User: The target is isomaltosyltransferase (ctsY) from Sporosarcina globispora.

Target sequence: VEYEAEFGVQSGVSTNTNHAGYTGTGFVDGFETLGDNVAFDVSVKAAGTYTMKVRYSSGAGNGSRAIYVNNTKVTDLALPQTTSWDTWGTATFSVSLSTGLNTVKVSYDGTSSLGINFDNIAIV

Starting antibody Fv, with heavy (HC) and light (LC) chains each numbered sequentially: VH: QVQLQESGPGLVKPSETLSLTCTVSGFSITSYSVHWVRQAPGKGLEWLGVIWTSGQTDYNTPFTSRLTISVDTSKNQFSLKLSSVTAADTAVYYCARQKLLWSYGPFDYWGQGTLVTVSS VL: EIVLTQSPDFQSVTPKEKVTITCRASQSIGSDLHWYQQKPDQSPKLLIKRASQSISGIPSRFSGSGSGTDFTLTINSLEAEDAATYYCHQSYRRPLTFGQGTKLEIK

Predicted starting complex, target first:
Amino acid sequence: VEYEAEFGVQSGVSTNTNHAGYTGTGFVDGFETLGDNVAFDVSVKAAGTYTMKVRYSSGAGNGSRAIYVNNTKVTDLALPQTTSWDTWGTATFSVSLSTGLNTVKVSYDGTSSLGINFDNIAIV
Amino acid sequence: QVQLQESGPGLVKPSETLSLTCTVSGFSITSYSVHWVRQAPGKGLEWLGVIWTSGQTDYNTPFTSRLTISVDTSKNQFSLKLSSVTAADTAVYYCARQKLLWSYGPFDYWGQGTLVTVSS
Amino acid sequence: EIVLTQSPDFQSVTPKEKVTITCRASQSIGSDLHWYQQKPDQSPKLLIKRASQSISGIPSRFSGSGSGTDFTLTINSLEAEDAATYYCHQSYRRPLTFGQGTKLEIK
């Protein structure tokens, strides 16, 4: 299941379309202030460890974003440089999810770096 | 003290290569991209290109065959080379930095500029 | 290429008056529009970013508004030191482009 970034609950960020190759209707950029984030309601039938992936562009260099699940930070996800701002990569992480609804956030916090263009997040 | 300072020869002969250096201080060059912008005397501003911390460059289309932008991180220096110059390349050349919070964004600090005259 | 057209090209203004300068983009650029001030023999200085966001150290009399294709820079109570040329700049898509400039002179 894919969750498009532009349809998540956006805080401090915005939807943009100024680079090609995004899925859906756009991507999210504007991670400028600590705490800026996109949040998703992710529902699973069973508690367990899940692999999720982020589709992103990081044309300036190696970036990173914090991942929160149910308001607890679970990782600083590395987002390796893409070959340009018009090319997209994927980065994966493991996360423990509870049965039913989980809030997953992709956040710019004190350990995050660089601007990135965030396209979608998915359970693999 | 954030500073960007352009330097190079003020006079270049037609058909030769214009070569400029932008020396920076007061900020980490791994946290910013540097753009080059020029302004012909009495005219507006023209964007030439950008170099990212990755070393990737993007050039304005009319300059893609003549322009090289590079960085020497050990010297905190960015370089611009523009080959095969003509009188139309006479301008004040600026370097300007952009925070790496966007793919493209505003230029928050500019160098003071250096005039390059192309004349026989 | 996205063309930015400023209006007016030139304006003679009296101190303490409200001044508006417009910038029109040839296509929608969202809020990716920035304003610069350039005084004679000086480099440009960033005044407003992303259409309306303030910049630390810039007097509050400067404000920006607009989105899409139509943008405005406002100086709410002009001071003599504001005599300069003003440029809009889009960062939506390469090539990055500037407006042609608006020159303000004091009376």
């Amino acid at each position: 299941v894919e969750y498009e970034a532009e349809f998540g609950v956006q805080s401090g960020v915005s939807t943009n379309t100024n680079h090609a190759g995004y899925t859906g209707t756009g991507f999210v950029d504007g991670f400028e202030t600590l705490g800026d984030n996109v949040a998703f309601d992710v529902s699973v039938k069973a508690a367990g460890t899940y692999t999720m992936k982020v589709r992103y562009s990081s044309g300036a260099g190696n970036g990173s974003r914090a991942i929160y699940v149910n308001n607890t930070k679970v990782t600083d996800l590395a987002l390796p440089q893409t070959t340009s701002w018009d090319t997209w990569g994927t980065a994966t992480f493991s996360v423990s999810l509870s049965t039913g609804l989980n809030t997953v956030k992709v956040s710019y916090d004190g350990t995050s770096s660089l601007g990135i263009n965030f396209d979608n997040i998915a359970i693999v | 003290q954030v500073q960007l300072q352009e330097s190079g020869p003020g006079l270049v002969k037609p058909s030769e290569t214009l070569s400029l250096t932008c020396t920076v201080s007061g900020f980490s060059i791994t946290s910013y991209s540097v753009h080059w912008v020029r302004q012909a005397p009495g005219k507006g501003l023209e964007w030439l290109g950008v170099i990212w911390t990755s070393g990737q460059t993007d050039y304005n289309t009319p300059f893609t065959s003549r322009l090289t932008i590079s960085v020497d991180t050990s010297k905190n220096q960015f370089s611009l080379k523009l080959s095969s110059v003509t009188a139309a390349d006479t301008a004040v050349y600026y370097c300007a930095r952009q925070k790496l919070l966007w793919s493209y964004g505003p230029f928050d600090y500019w160098g003071q500029g250096t005039l390059v005259t192309v004349s026989s | 290429e996205i063309v930015l057209t400023q209006s007016p090209d030139f304006q003679s203004v009296t101190p303490k008056e409200k001044v508006t300068i417009t910038c029109r983009a040839s296509q929608s650029i969202g809020s990716d529009l920035h304003w610069y001030q350039q005084k004679p023999d000086q480099s440009p200085k960033l005044l407003i970013k992303r259409a309306s966001q303030s910049i630390s150290g810039i007097p509050s009399r400067f404000s920006g508004s607009g989105s899409g294709t139509d943008f405005t820079l406002t100086i709410n109570s002009l001071e003599a030191e504001d005599a300069a040329t003003y440029y809009c700049h889009q960062s939506y898509r390469r090539p990055l482009t500037f407006g042609q400039g608006t020159k303000l002179e004091i009376k």

Advisor: All structures and outcomes here are computed predictions that have not been tested experimentally.

User: As a first step, does HC Leu101→Gln improve binding to the target?

Advisor: No, it's predicted to be roughly neutral, so the starting design remains the parent. In CDR-H3, the leucine rests against target Glu32. Glutamine keeps that contact, adds target Phe31 and hydrogen-bonds to target Tyr108. However, HC Trp102 shifts from target Glu32 to Asp29 and Gly30, and HC Ser54 loses its backbone hydrogen bond to target Ala60. The gains and losses may cancel.

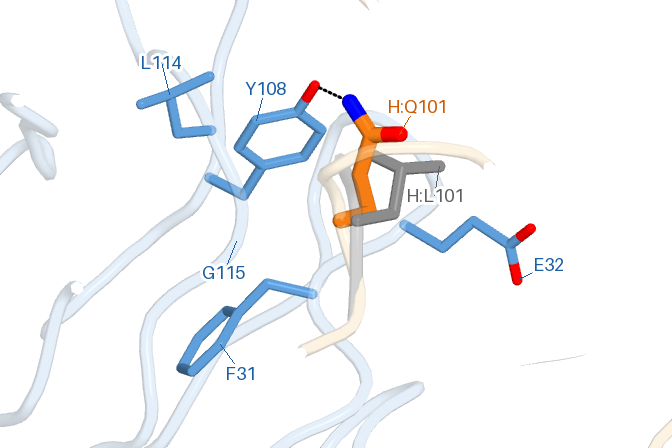
HC Leu101→Gln, with the old side chain gray, the new one orange, and target Phe31, Glu32, Tyr108, Leu114 and Gly115 blue. The close-ups each come from a single predicted structure, whose polar contacts are dashed; the discussion ignores those that don't recur across predictions.

User: After HC Ser103→Tyr, does the antibody bind more or less avidly?

Advisor: Far less avidly, the prediction suggests. This CDR-H3 serine hydrogen-bonds to target His19 and nestles against both that residue and target Trp85. With tyrosine, no reliable bound arrangement emerges, perhaps because the ring cannot fit the space that serine occupies.

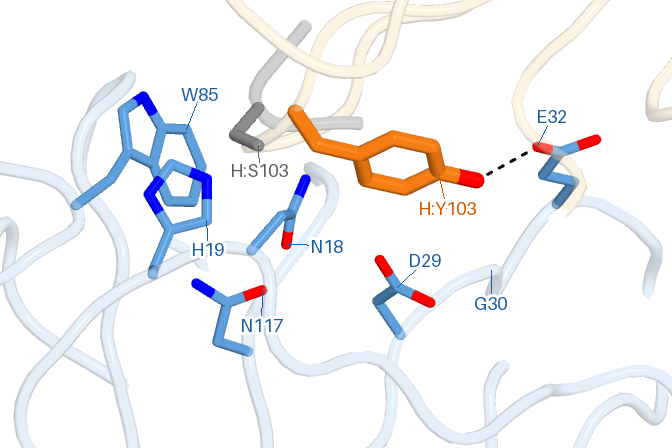
HC Ser103→Tyr, with target residues including His19, Asp29 and Trp85.

User: What's the effect of HC Leu101→Gly on binding?

Advisor: Positive, as modelled, and this variant becomes the parent. The leucine's contact with target Glu32 gives way to a hydrogen bond between the backbones of the glycine and target Gly30. In CDR-H2, HC Ser54 and HC Gln56 gain hydrogen bonds to target Gln81, although LC Arg94 loses its salt bridge to target Asp86. Glycine is flexible and has no side chain, which may let CDR-H3 settle against the target's main chain.

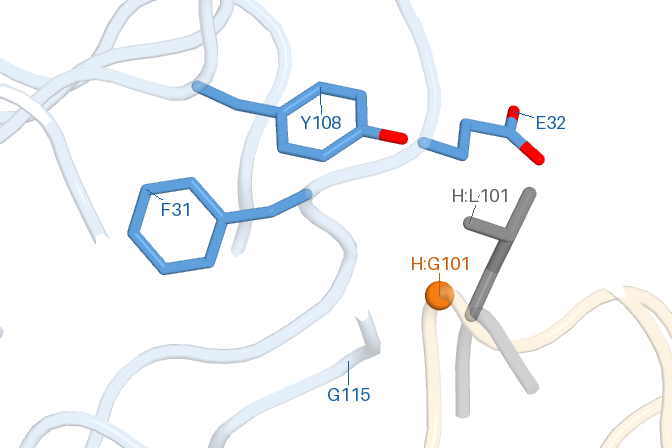
HC Leu101→Gly, with target Phe31, Glu32, Tyr108 and Gly115.

User: Is the HC Leu100→Val variant worth pursuing for binding?

Advisor: No, it's predicted to bind worse, so leucine stays. Either residue at this CDR-H3 position lies against target Leu114 and forms a backbone hydrogen bond with target Gly115, so the local contacts don't explain the drop. The shorter, beta-branched valine may shift the fit elsewhere: new contacts appear, but HC Ser54 and HC Gln56 lose their hydrogen bonds to target Gln81.

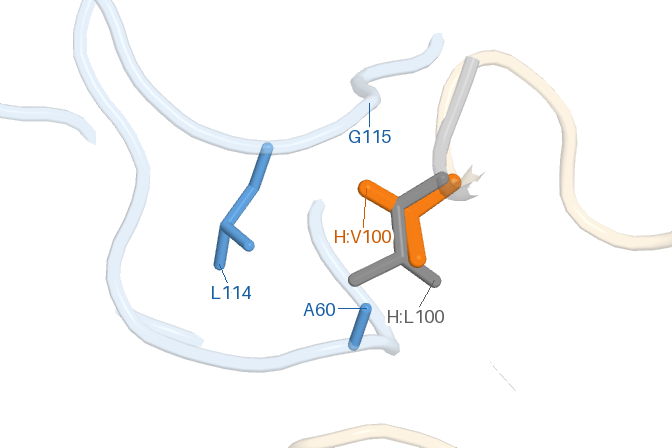
HC Leu100→Val, with target Ala60, Leu114 and Gly115.

User: Does HC Ser33→Asp improve binding?

Advisor: Yes, predicted binding improves, and the mutation joins the parent. The CDR-H1 serine has no consistent contact with the target, and aspartate only grazes target Ala60. LC Arg50 gains a hydrogen bond to target Ser14, while HC Lys99 and HC Leu100 lose theirs to the backbones of target Glu32 and Gly115, respectively. These contacts don't readily account for the gain.

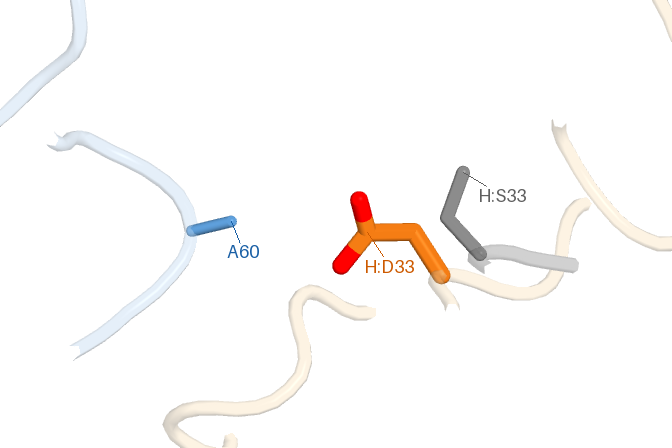
HC Ser33→Asp, with target Ala60.

User: After HC Ser54→Leu, is binding tighter or weaker?

Advisor: Much weaker, by the prediction. The CDR-H2 serine pairs its backbone with that of target Ala60 and hydrogen-bonds to target Gln81. The leucine variant cannot be placed on the target with any certainty. A bulkier side chain with no hydroxyl probably suits this close, polar contact poorly.

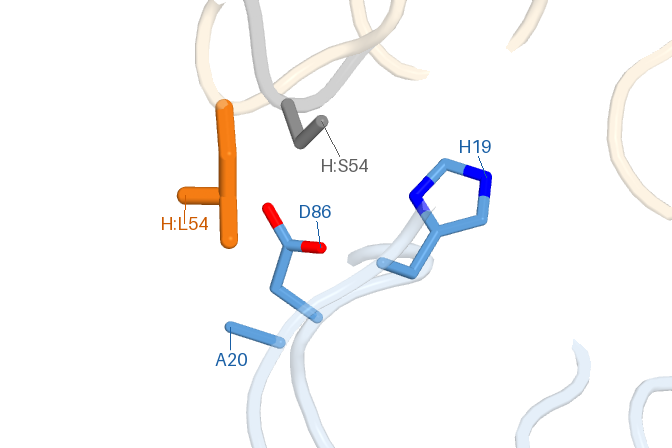
HC Ser54→Leu, with the old binder laid onto the new pose and target His19, Ala20 and Asp86 drawn.

User: What does HC Ser31→Glu + HC Trp102→His do for binding?

Advisor: Negative, and strongly so in the prediction. In CDR-H1, the serine brushes target Leu114, whereas glutamate finds no lasting partner. In CDR-H3, tryptophan covers target Asp29, Gly30 and Glu32. Histidine hydrogen-bonds to both acids but no longer lies against target Glu32. Among other shifts, LC Lys49 loses its salt bridge to target Glu32, and HC Thr53 its backbone pairing with target Ala60. Either mutation could be responsible, and neither is kept.

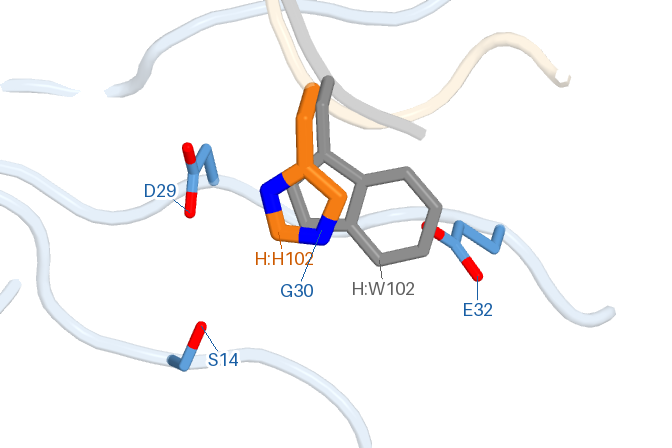
HC Trp102→His, with target Ser14, Asp29, Gly30 and Glu32.

User: Is HC Asp33→Lys worth pursuing?

Advisor: No, it's expected to bind far worse. Aspartate makes only glancing contact with target Ala60, yet lysine leaves the complex without a dependable structure. With aspartate ahead of serine and lysine far behind aspartate, this position may prefer negative charge, a short side chain, or both.

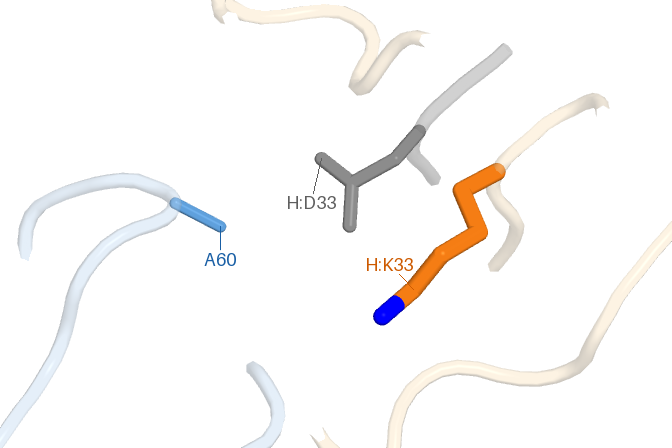
HC Asp33→Lys, with target Ala60.

User: Does HC Ser54→Asn improve binding?

Advisor: No, it makes predicted binding much worse. Serine bonds to target Ala60 and Gln81, while the asparagine variant has no well-defined placement. Since asparagine is polar, leucine's hydrophobicity is unlikely to be the whole problem here. Size or shape may matter too.

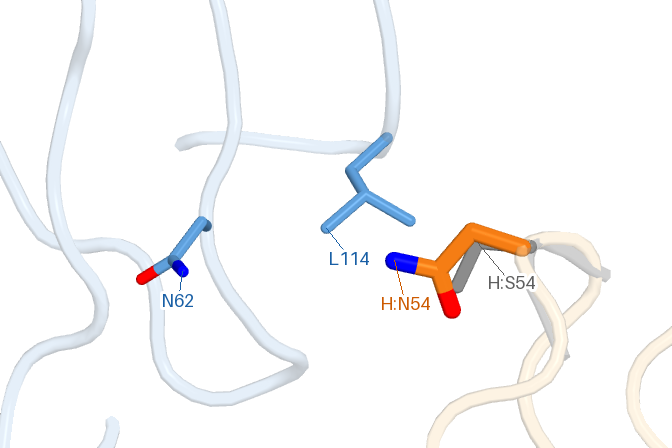
HC Ser54→Asn, with the old binder laid onto the new pose and target Asn62 and Leu114 drawn.

User: After HC Trp52→Asp, does the antibody hold the target more or less tightly?

Advisor: Far less tightly, it seems from the prediction. This CDR-H2 tryptophan presses against target Ala60 and Trp85, and with aspartate the binding mode becomes uncertain. A small, charged group probably cannot replace the broad ring against these nonpolar partners.

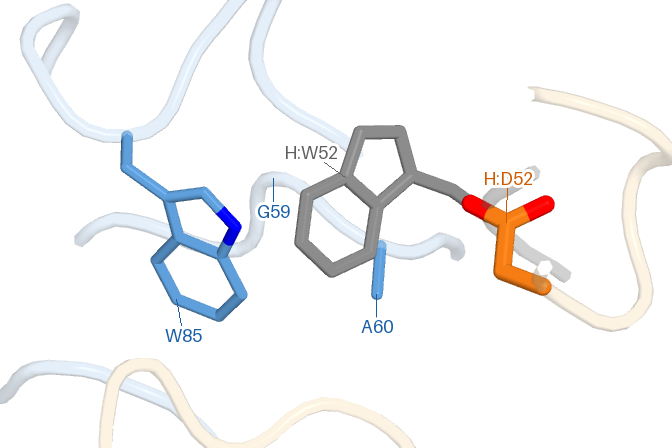
HC Trp52→Asp, with target Gly59, Ala60 and Trp85.

User: What's the effect of HC Lys99→Trp + HC Trp102→Tyr?

Advisor: Positive for computed binding, and both CDR-H3 mutations enter the parent. At HC 99, a salt bridge to target Glu32 becomes a hydrogen bond from tryptophan. At HC 102, tyrosine still covers target Asp29, Gly30 and Glu32, and adds a hydrogen bond to that glutamate. Aromatic side chains that donate hydrogen bonds may suit this acidic patch, but this step doesn't separate their contributions.

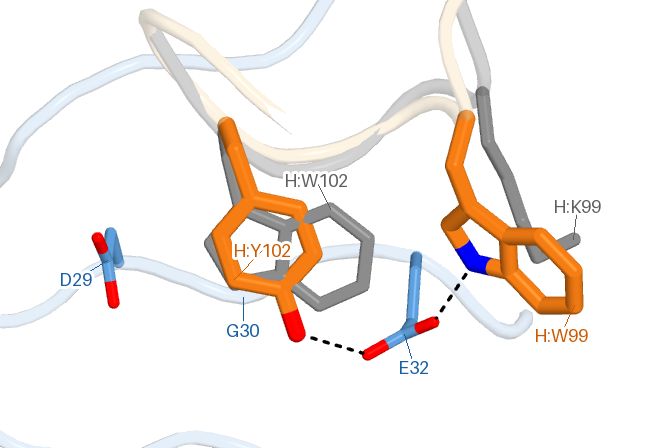
HC Lys99→Trp + HC Trp102→Tyr, with target Asp29, Gly30 and Glu32.

User: Is the HC Ser103→Phe variant worth pursuing?

Advisor: No, its predicted binding is far worse. Serine's fit against target His19 and Trp85 is replaced by no trustworthy arrangement. Tyrosine and phenylalanine both fare badly, with or without a hydroxyl, which points to ring bulk as the likely cause.

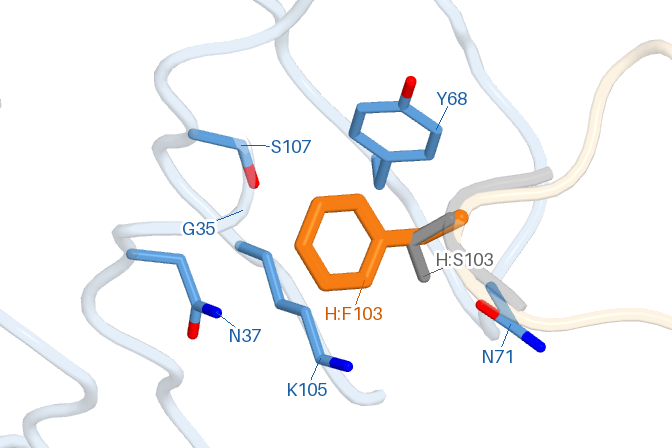
HC Ser103→Phe, with the old binder laid onto the new pose and target residues including Asn37, Tyr68 and Lys105 drawn.

User: Does HC Gln56→Asn improve binding?

Advisor: No, it's modelled as roughly neutral, and the parent keeps glutamine. Both amides at this CDR-H2 position only skim target Gln81, so shortening the side chain probably matters little. Elsewhere, LC Tyr92 gains contact with target Thr17, while HC Thr53 loses its backbone pairing with target Ala60.

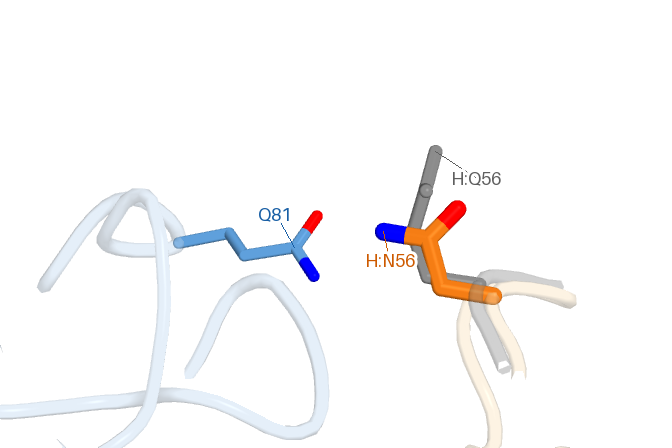
HC Gln56→Asn, with target Gln81.

User: After HC Ser54→Glu, does the antibody bind more or less avidly?

Advisor: Less avidly, the prediction indicates, so serine stays. Glutamate retains the backbone pairing with target Ala60 and lies along target Ala60, Gly61 and Gln81. It gives up serine's other hydrogen bonds, to the backbone of target Ala60 and to target Gln81, and HC Leu100 comes away from target Leu114. New LC contacts with target Thr17 and Asp86 apparently don't compensate. The penalty is milder than for leucine or asparagine, so size alone can't explain this position, and serine's particular bonding geometry may be what counts.

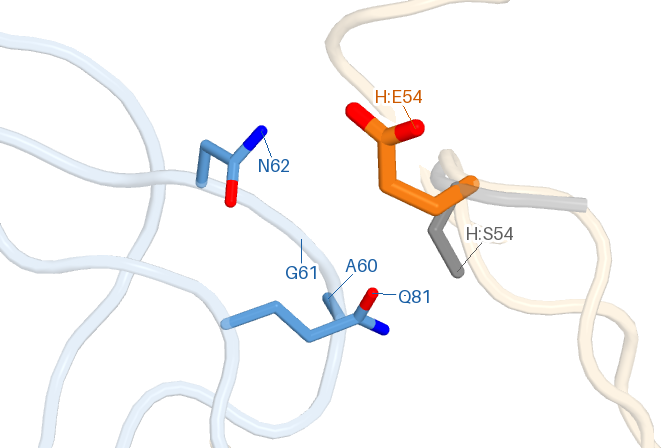
HC Ser54→Glu, with target Ala60, Gly61, Asn62 and Gln81.

User: Which design comes out best overall?

Advisor: The one carrying HC Ser33→Asp + HC Lys99→Trp + HC Leu101→Gly + HC Trp102→Tyr. It's predicted to bind far better than the starting design, with a confidently modelled interface.

Its sequence: VH: QVQLQESGPGLVKPSETLSLTCTVSGFSITSYDVHWVRQAPGKGLEWLGVIWTSGQTDYNTPFTSRLTISVDTSKNQFSLKLSSVTAADTAVYYCARQWLGYSYGPFDYWGQGTLVTVSS VL: EIVLTQSPDFQSVTPKEKVTITCRASQSIGSDLHWYQQKPDQSPKLLIKRASQSISGIPSRFSGSGSGTDFTLTINSLEAEDAATYYCHQSYRRPLTFGQGTKLEIK

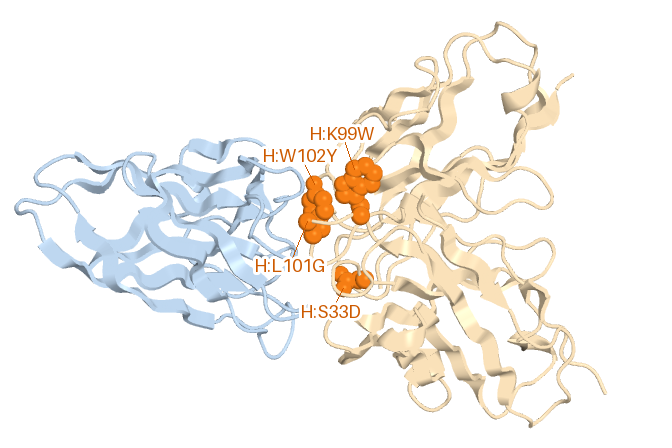
The whole final complex, with the target pale blue, the binder pale orange and the side chains that differ from the start as orange spheres.

User: What does this target want from a binder?

Advisor: The predictions favor small residues where the antibody approaches closely, with larger ones packing beside them. In CDR-H3, that means glycine at HC 101 against the backbone of target Gly30, serine at HC 103 by target His19 and Trp85, and leucine at HC 100 on target Leu114. HC Trp99 and HC Tyr102 are favored as a pair, both hydrogen-bonding to target Glu32.

In CDR-H2, they favor HC Trp52 against target Ala60 and Trp85, and HC Ser54 bonding to target Ala60 and Gln81, with HC Thr53 also holding that alanine's backbone. Aspartate is preferred at HC 33 despite minimal contact, and HC 56 accepts either amide. LC Asp32, Lys49 and Tyr92 meet target Asn16, Glu32 and Asn18, respectively, though no step tests them.

The predictions argue against aromatic rings at HC 103, lysine at HC 33, aspartate at HC 52, valine at HC 100, and leucine, asparagine or glutamate at HC 54, as well as the combination of HC Glu31 and HC His102.